# Side-chain swaps in a nanobody against a RelE/ParE family toxin

The target was a type II toxin-antitoxin system RelE/ParE family toxin from Sphingomonadaceae.

Target sequence: MKLEFAAEAEADLEAIAAFIARDSLQQALRFIAELREACESLTTFPRRFPVAHQDKRGEVRKALYGNYLIFFKIEEETIYVIHILHGATDYEVRFPAP

Starting nanobody, numbered sequentially: QVQLVETGGGLVQAGGSLRLSCAASGNIFRIYIMGWFRQAPGKQRELVAAISSSGSTTYADSVKGRFTISRDNTKGSVYLQMNSLKPEDTAVYYCAAIILDREGRLEEYWGRGTQVTVSS

All structures and changes in binding described here were computed, and none was measured.

## 1. Tyr32Asp

Tyr32Asp, in the binder's CDR1, scored far below the starting design. The tyrosine had hydrogen-bonded to target Glu10 and Arg36 while resting against Leu13 and Ile32. The variant could not be placed reliably on the target. Aspartate is probably too short and polar to serve this mixture of charged and hydrophobic neighbours.

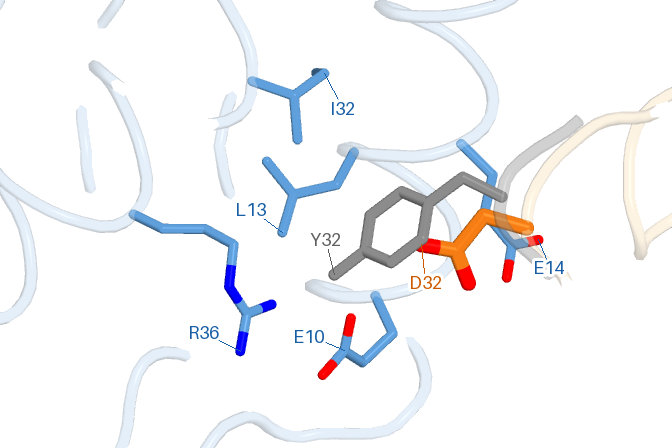
Tyr32Asp is laid onto the earlier pose near target Glu10, Leu13, Ile32 and Arg36, with the old side chain gray, the new one orange and target residues blue. The close-ups each come from a single predicted structure, whose polar contacts are dashed; the text counts only contacts that most of the models share.

## 2. Thr58Lys + Glu108Ala

Thr58Lys + Glu108Ala underperformed the starting design in silico. Thr58 in CDR2 had lain against target Arg22, and Glu108 in CDR3 against Leu25, Gln26 and Leu29. No dependable pose emerged. Lysine may have been repelled by the arginine, and alanine offers little surface to the leucines, but the effects were not separated.

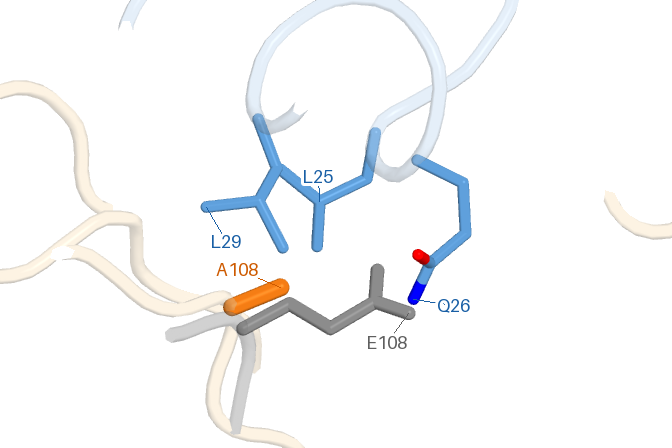
Glu108Ala is shown with target Leu25, Gln26 and Leu29.

## 3. Ile98Leu + Leu106Gln

With Ile98Leu + Leu106Gln, both in CDR3, computed binding went down sharply. Ile98 had contacted target Leu25, Ala28 and Leu29, and Leu106 had covered Leu29, Ile32 and Ala33. The variant's placement was uncertain. Glutamine brings a polar amide to this hydrophobic helical surface, while leucine branches differently from isoleucine, so either could have spoiled the fit.

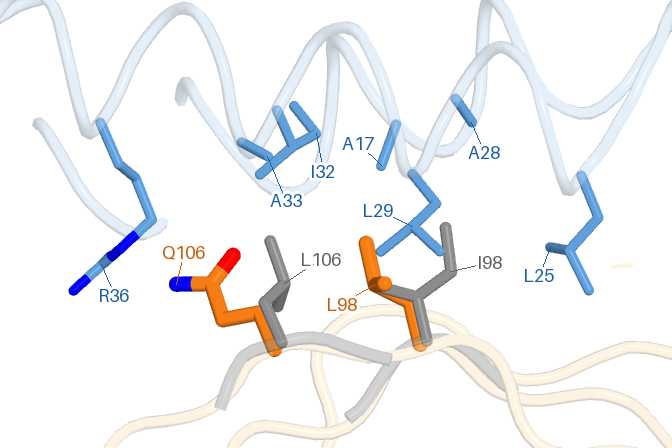
Ile98Leu + Leu106Gln is laid onto the earlier pose near target Leu25, Ala28, Leu29, Ile32 and Ala33.

## 4. Ala97Pro + Leu106Met

Ala97Pro + Leu106Met was far inferior to the starting design by the score. Ala97, at the base of CDR3, had only grazed target Leu25, whereas Leu106 had sat on the hydrophobic patch around Leu29. The complex could not be modelled with confidence. Proline may have distorted the backbone leading into the loop, although a poorer fit of the flexible methionine was also possible.

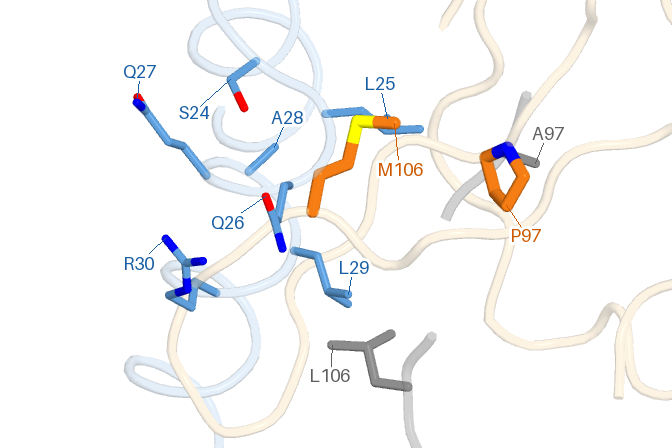
Ala97Pro + Leu106Met is laid onto the earlier pose near target Leu25, Ala28 and Leu29.

## 5. Ser54Gly

Ser54Gly, in CDR2, was predicted to improve binding and became the running best. Serine and glycine alike made only marginal contact with target Glu14, and binder Glu108 lost its contact with Gln26. These contacts did not explain the gain, though glycine may have eased a turn in the loop.

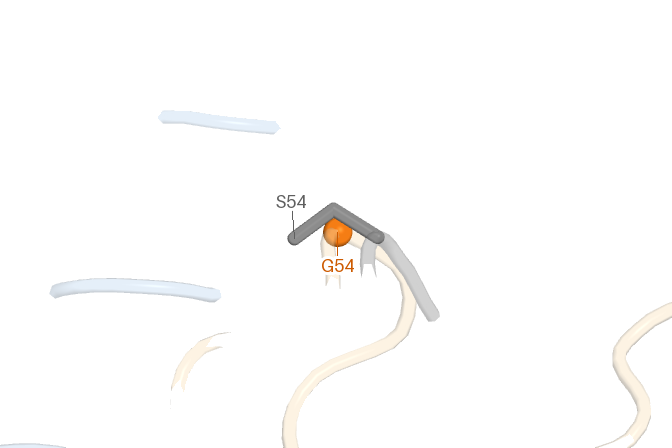
Ser54Gly is shown with no target residue close enough to be drawn.

## 6. Thr58Lys + Glu108Gln

Thr58Lys + Glu108Gln scored far below the running best. Thr58 had adjoined target Arg22, and Glu108 had rested on Leu25 and Leu29; the new pose was unreliable. Glutamine keeps roughly the shape of glutamate, which suggested a problem of charge, from either the added lysine or the lost acid. Lys58 was shared with design 2 but was never tested alone.

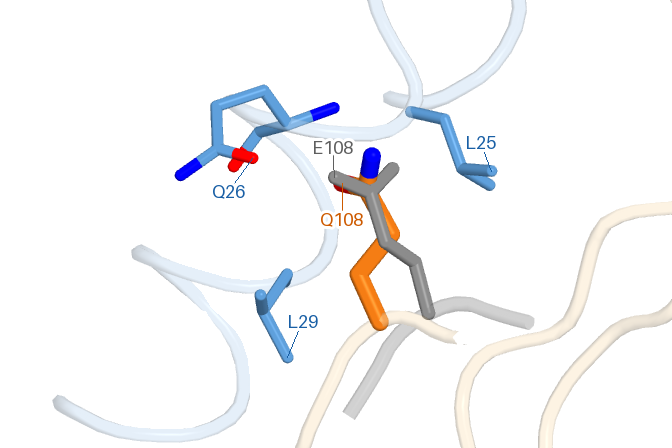
Glu108Gln is shown with target Leu25, Gln26 and Leu29.

## 7. Arg30Tyr + Tyr32Gln

Arg30Tyr + Tyr32Gln, both in CDR1, was predicted to impair binding severely. Binder Arg30 had formed salt bridges with target Glu10 and Glu14. In the running best, Tyr32 had contacted Leu13, Glu14, Ile32 and Arg36, hydrogen-bonding to the last. The variant found no trustworthy position, perhaps because a complementary charge and a well-fitted ring were removed together.

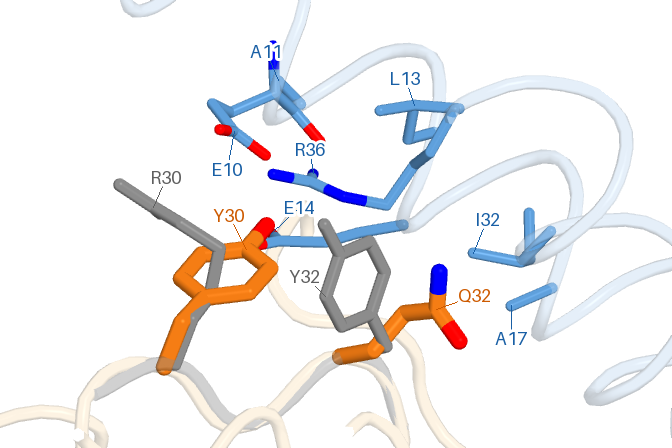
Arg30Tyr + Tyr32Gln is laid onto the earlier pose near target Glu10, Leu13, Glu14, Ile32 and Arg36.

## 8. Tyr32Glu

Tyr32Glu underperformed the running best in silico by a wide margin, and its pose remained uncertain. Glutamate could in principle pair with target Arg36, as the tyrosine hydroxyl had. However, it would also bring negative charge near Glu10 and Glu14 and leave Leu13 and Ile32 without the ring. Extra length evidently did not make an acid suitable here.

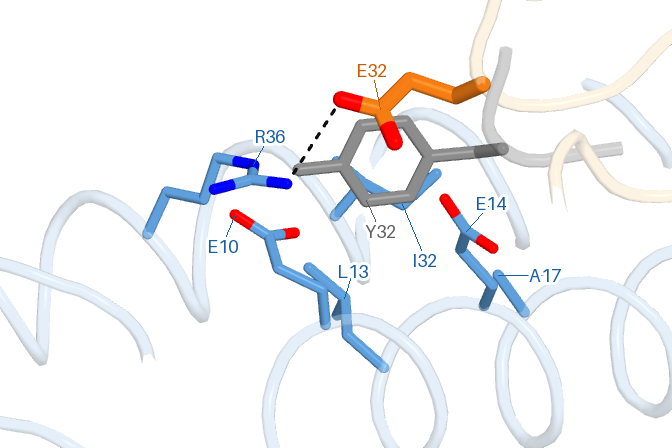
Tyr32Glu is shown with target Glu10, Leu13, Glu14, Ile32 and Arg36.

## 9. Leu100Tyr

Computed binding fell steeply with Leu100Tyr in CDR3. The leucine had merely brushed target Arg36, yet the variant could not be positioned with any certainty. So light a contact did not account for the loss. The larger ring might have disturbed the loop or the arginine's pairing with binder Tyr32.

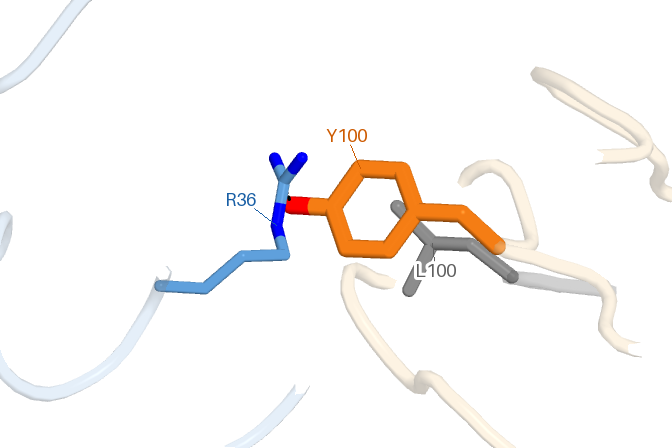
Leu100Tyr is shown with target Arg36.

## 10. Ile33Phe + Ser52Thr

Ile33Phe + Ser52Thr was far superior by the score and became the running best, with Gly54 retained. In CDR1, Phe33 kept the isoleucine's contacts with target Ala17, Ala18 and Leu25 and also reached Ala21. Alanines leave a shallow hydrophobic surface on a helix, which a broad ring plausibly covers well. In CDR2, Thr52 lay against Glu14 as serine had.

Nearby, binder Ser53 gained a backbone hydrogen bond to Glu14, Tyr32 traded its contact with Glu14 for one with Glu10, and Arg30 lost its salt bridge to Glu14. Neither swap was tested alone, so the gain belonged to the pair.

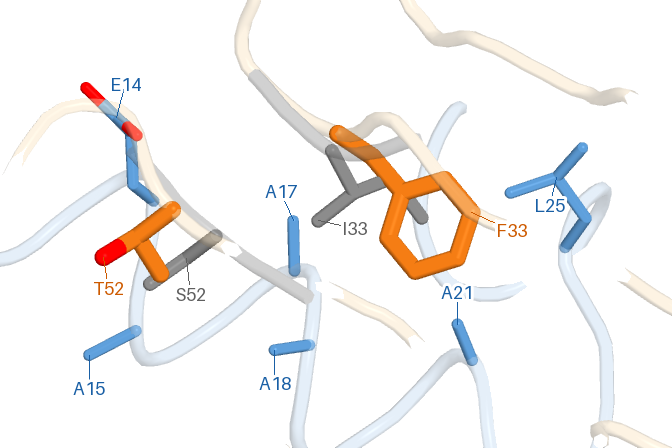
Ile33Phe + Ser52Thr is shown with target Glu14, Ala17, Ala18, Ala21 and Leu25.

## 11. Phe29Tyr + Phe33Val

Phe29Tyr + Phe33Val, both in CDR1, scored far below the new running best. Binder position 29 made no persistent target contact with either ring. Val33 still met target Ala17 and Ala18 but no longer reached Ala21 or Leu25. Binder Tyr32 lost packing against Glu10 and Arg36, and Glu108 against Leu25, while Arg30 and Tyr32 regained contact with Glu14. Reduced coverage by valine was a plausible cause, though an indirect effect of Tyr29 could not be excluded.

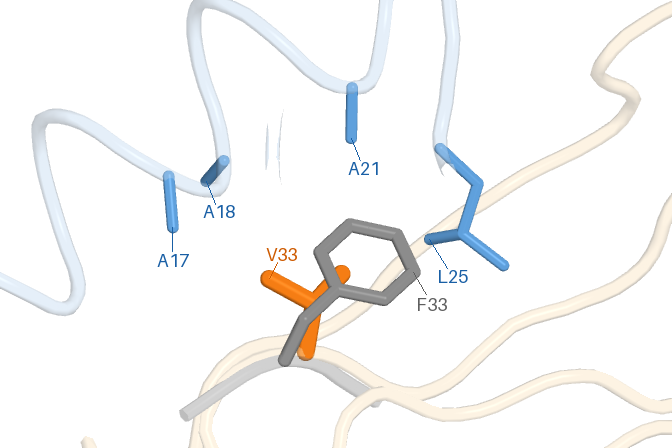
Phe33Val is shown with target Ala17, Ala18, Ala21 and Leu25.

## 12. Tyr32Leu

Tyr32Leu was inferior to the running best by the score. The tyrosine's hydrogen bonds to target Glu10 and Arg36 disappeared, and leucine only skimmed Glu10, Leu13, Glu14, Ala17 and Ile32. Together with the acidic swaps, this suggested that the site needs both a broad hydrophobic ring and a polar tip.

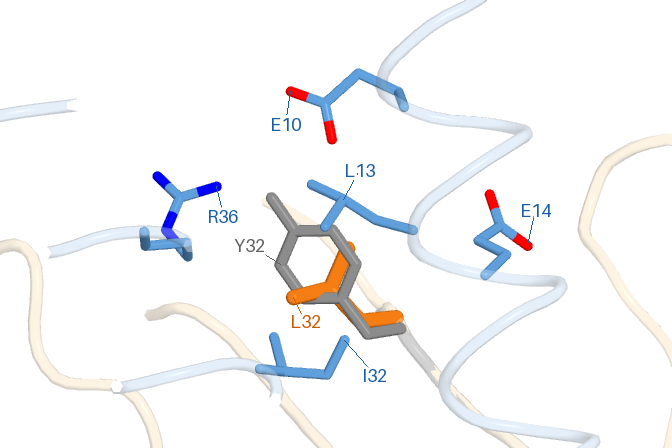
Tyr32Leu is shown with target Glu10, Leu13, Glu14, Ile32 and Arg36.

## 13. Leu100Asp

With Leu100Asp, computed binding went down. Aspartate turned a faint contact with target Arg36 into a salt bridge. Binder Tyr59 also gained a backbone hydrogen bond to Arg22, and Ile98 reached target Ile32. However, Tyr32 lost its hydrogen bonds to Glu10 and Arg36 and its packing against Glu10. The new ion pair apparently came at the expense of more valuable tyrosine contacts.

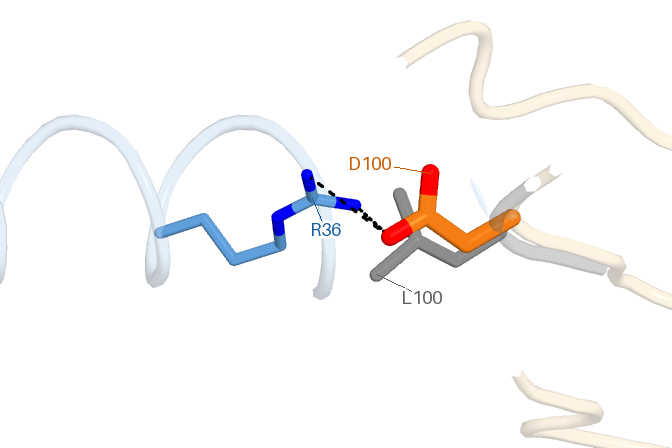
Leu100Asp is shown with target Arg36.

## 14. Leu106Trp

Leu106Trp was predicted to impair binding greatly. Tryptophan kept the contacts with target Ile32 and Ala33, but left Leu29 and met Arg36 instead. The bulky ring seemed to fit the hydrophobic patch less well than leucine, a preference consistent with the earlier paired swaps to glutamine and methionine.

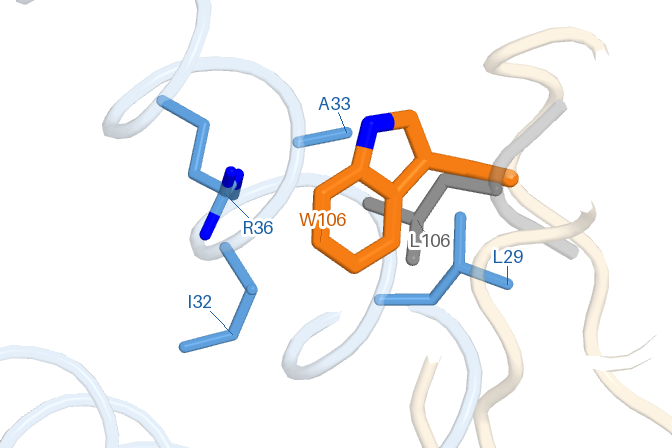
Leu106Trp is shown with target Leu29, Ile32, Ala33 and Arg36.

## 15. Arg30Leu

Arg30Leu scored about level with the running best and was not carried forward. The salt bridge to target Glu10 gave way to a glancing contact, and binder Tyr32 also stopped packing against that residue. The ion pair therefore appeared to contribute little in this design, as is common for salt bridges exposed to water.

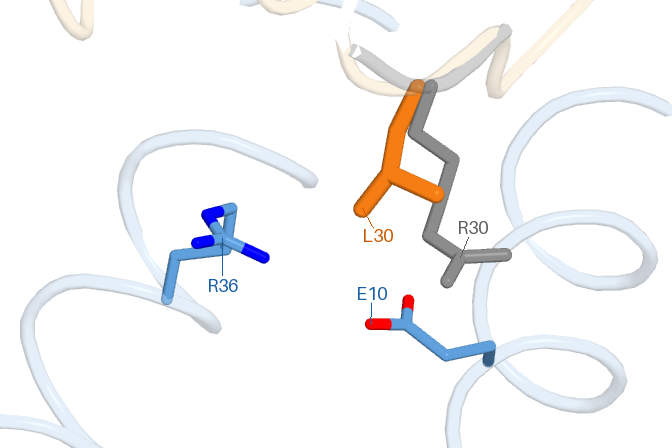
Arg30Leu is shown with target Glu10 and Arg36.

## 16. Arg30Pro + Phe33Val

Arg30Pro + Phe33Val heavily underperformed the running best in silico. Binder Arg30 had paired with target Glu10, and Phe33 had spanned Ala17, Ala18, Ala21 and Leu25; the variant had no well-defined placement. Because leucine was tolerated at position 30, the lost charge was an unlikely explanation. Proline's constraint on CDR1, the smaller valine or both were more plausible.

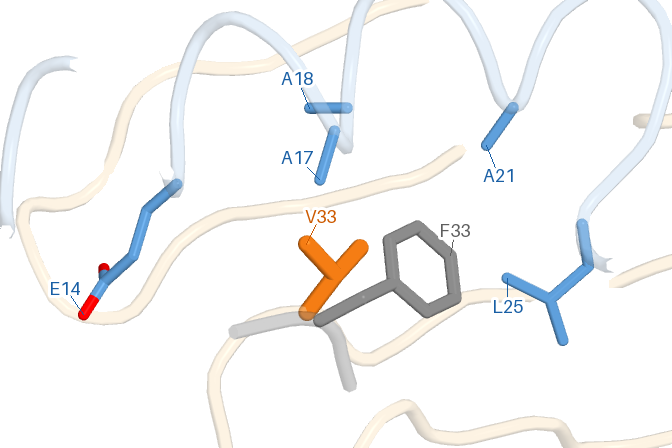
Phe33Val is shown with target Glu14, Ala17, Ala18, Ala21 and Leu25.

## Final design and the target's preferences

The overall best was design 10, which carried Ile33Phe + Ser52Thr + Ser54Gly. It scored far above the starting design, and its interface was predicted with confidence.

Final sequence: QVQLVETGGGLVQAGGSLRLSCAASGNIFRIYFMGWFRQAPGKQRELVAAITSGGSTTYADSVKGRFTISRDNTKGSVYLQMNSLKPEDTAVYYCAAIILDREGRLEEYWGRGTQVTVSS

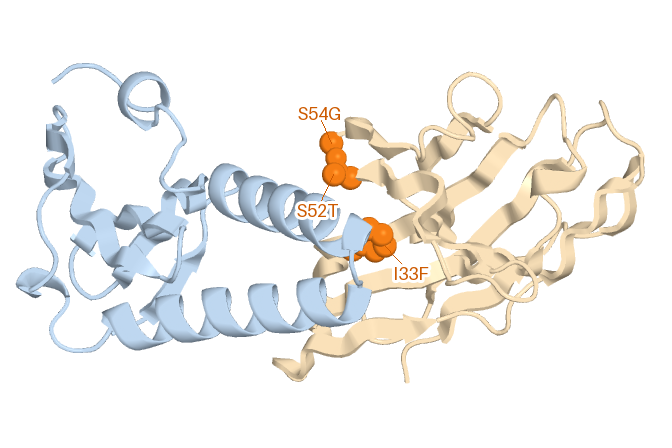
The final complex is shown with the target pale blue, the binder pale orange and the side chains that differ from the start as orange spheres.

The predictions favored close hydrophobic coverage of the target's helical face, with hydrogen bonds along its charged edge. At binder position 32 they favored tyrosine, whose ring met target Leu13 and Ile32 while it hydrogen-bonded to Glu10 and Arg36. At position 33 they favored a large aromatic over Ala17, Ala18, Ala21 and Leu25, although phenylalanine arrived only together with Thr52. In CDR2, the best design placed the small polar Thr52 and Ser53 against Glu14, followed by glycine.

In CDR3, the favored arrangement kept the medium-sized aliphatic Ile98 and Leu106 on the patch from target Leu25 to Ala33, with Glu108 alongside. Framework residues Phe37 and Trp110 also contacted Leu25, and Leu47 met Arg22, but these were never varied. Binder Arg30 could give way to leucine with little predicted change.

The predictions disfavored acids or leucine at position 32, tryptophan at 106, and tyrosine or aspartate at 100. Pairs containing Val33, Lys58, Gln106 or a proline at 30 or 97 also scored lower, though those swaps were not isolated. Overall, the models favored preserving the fit of the binder's ring and aliphatic side chains over adding a salt bridge.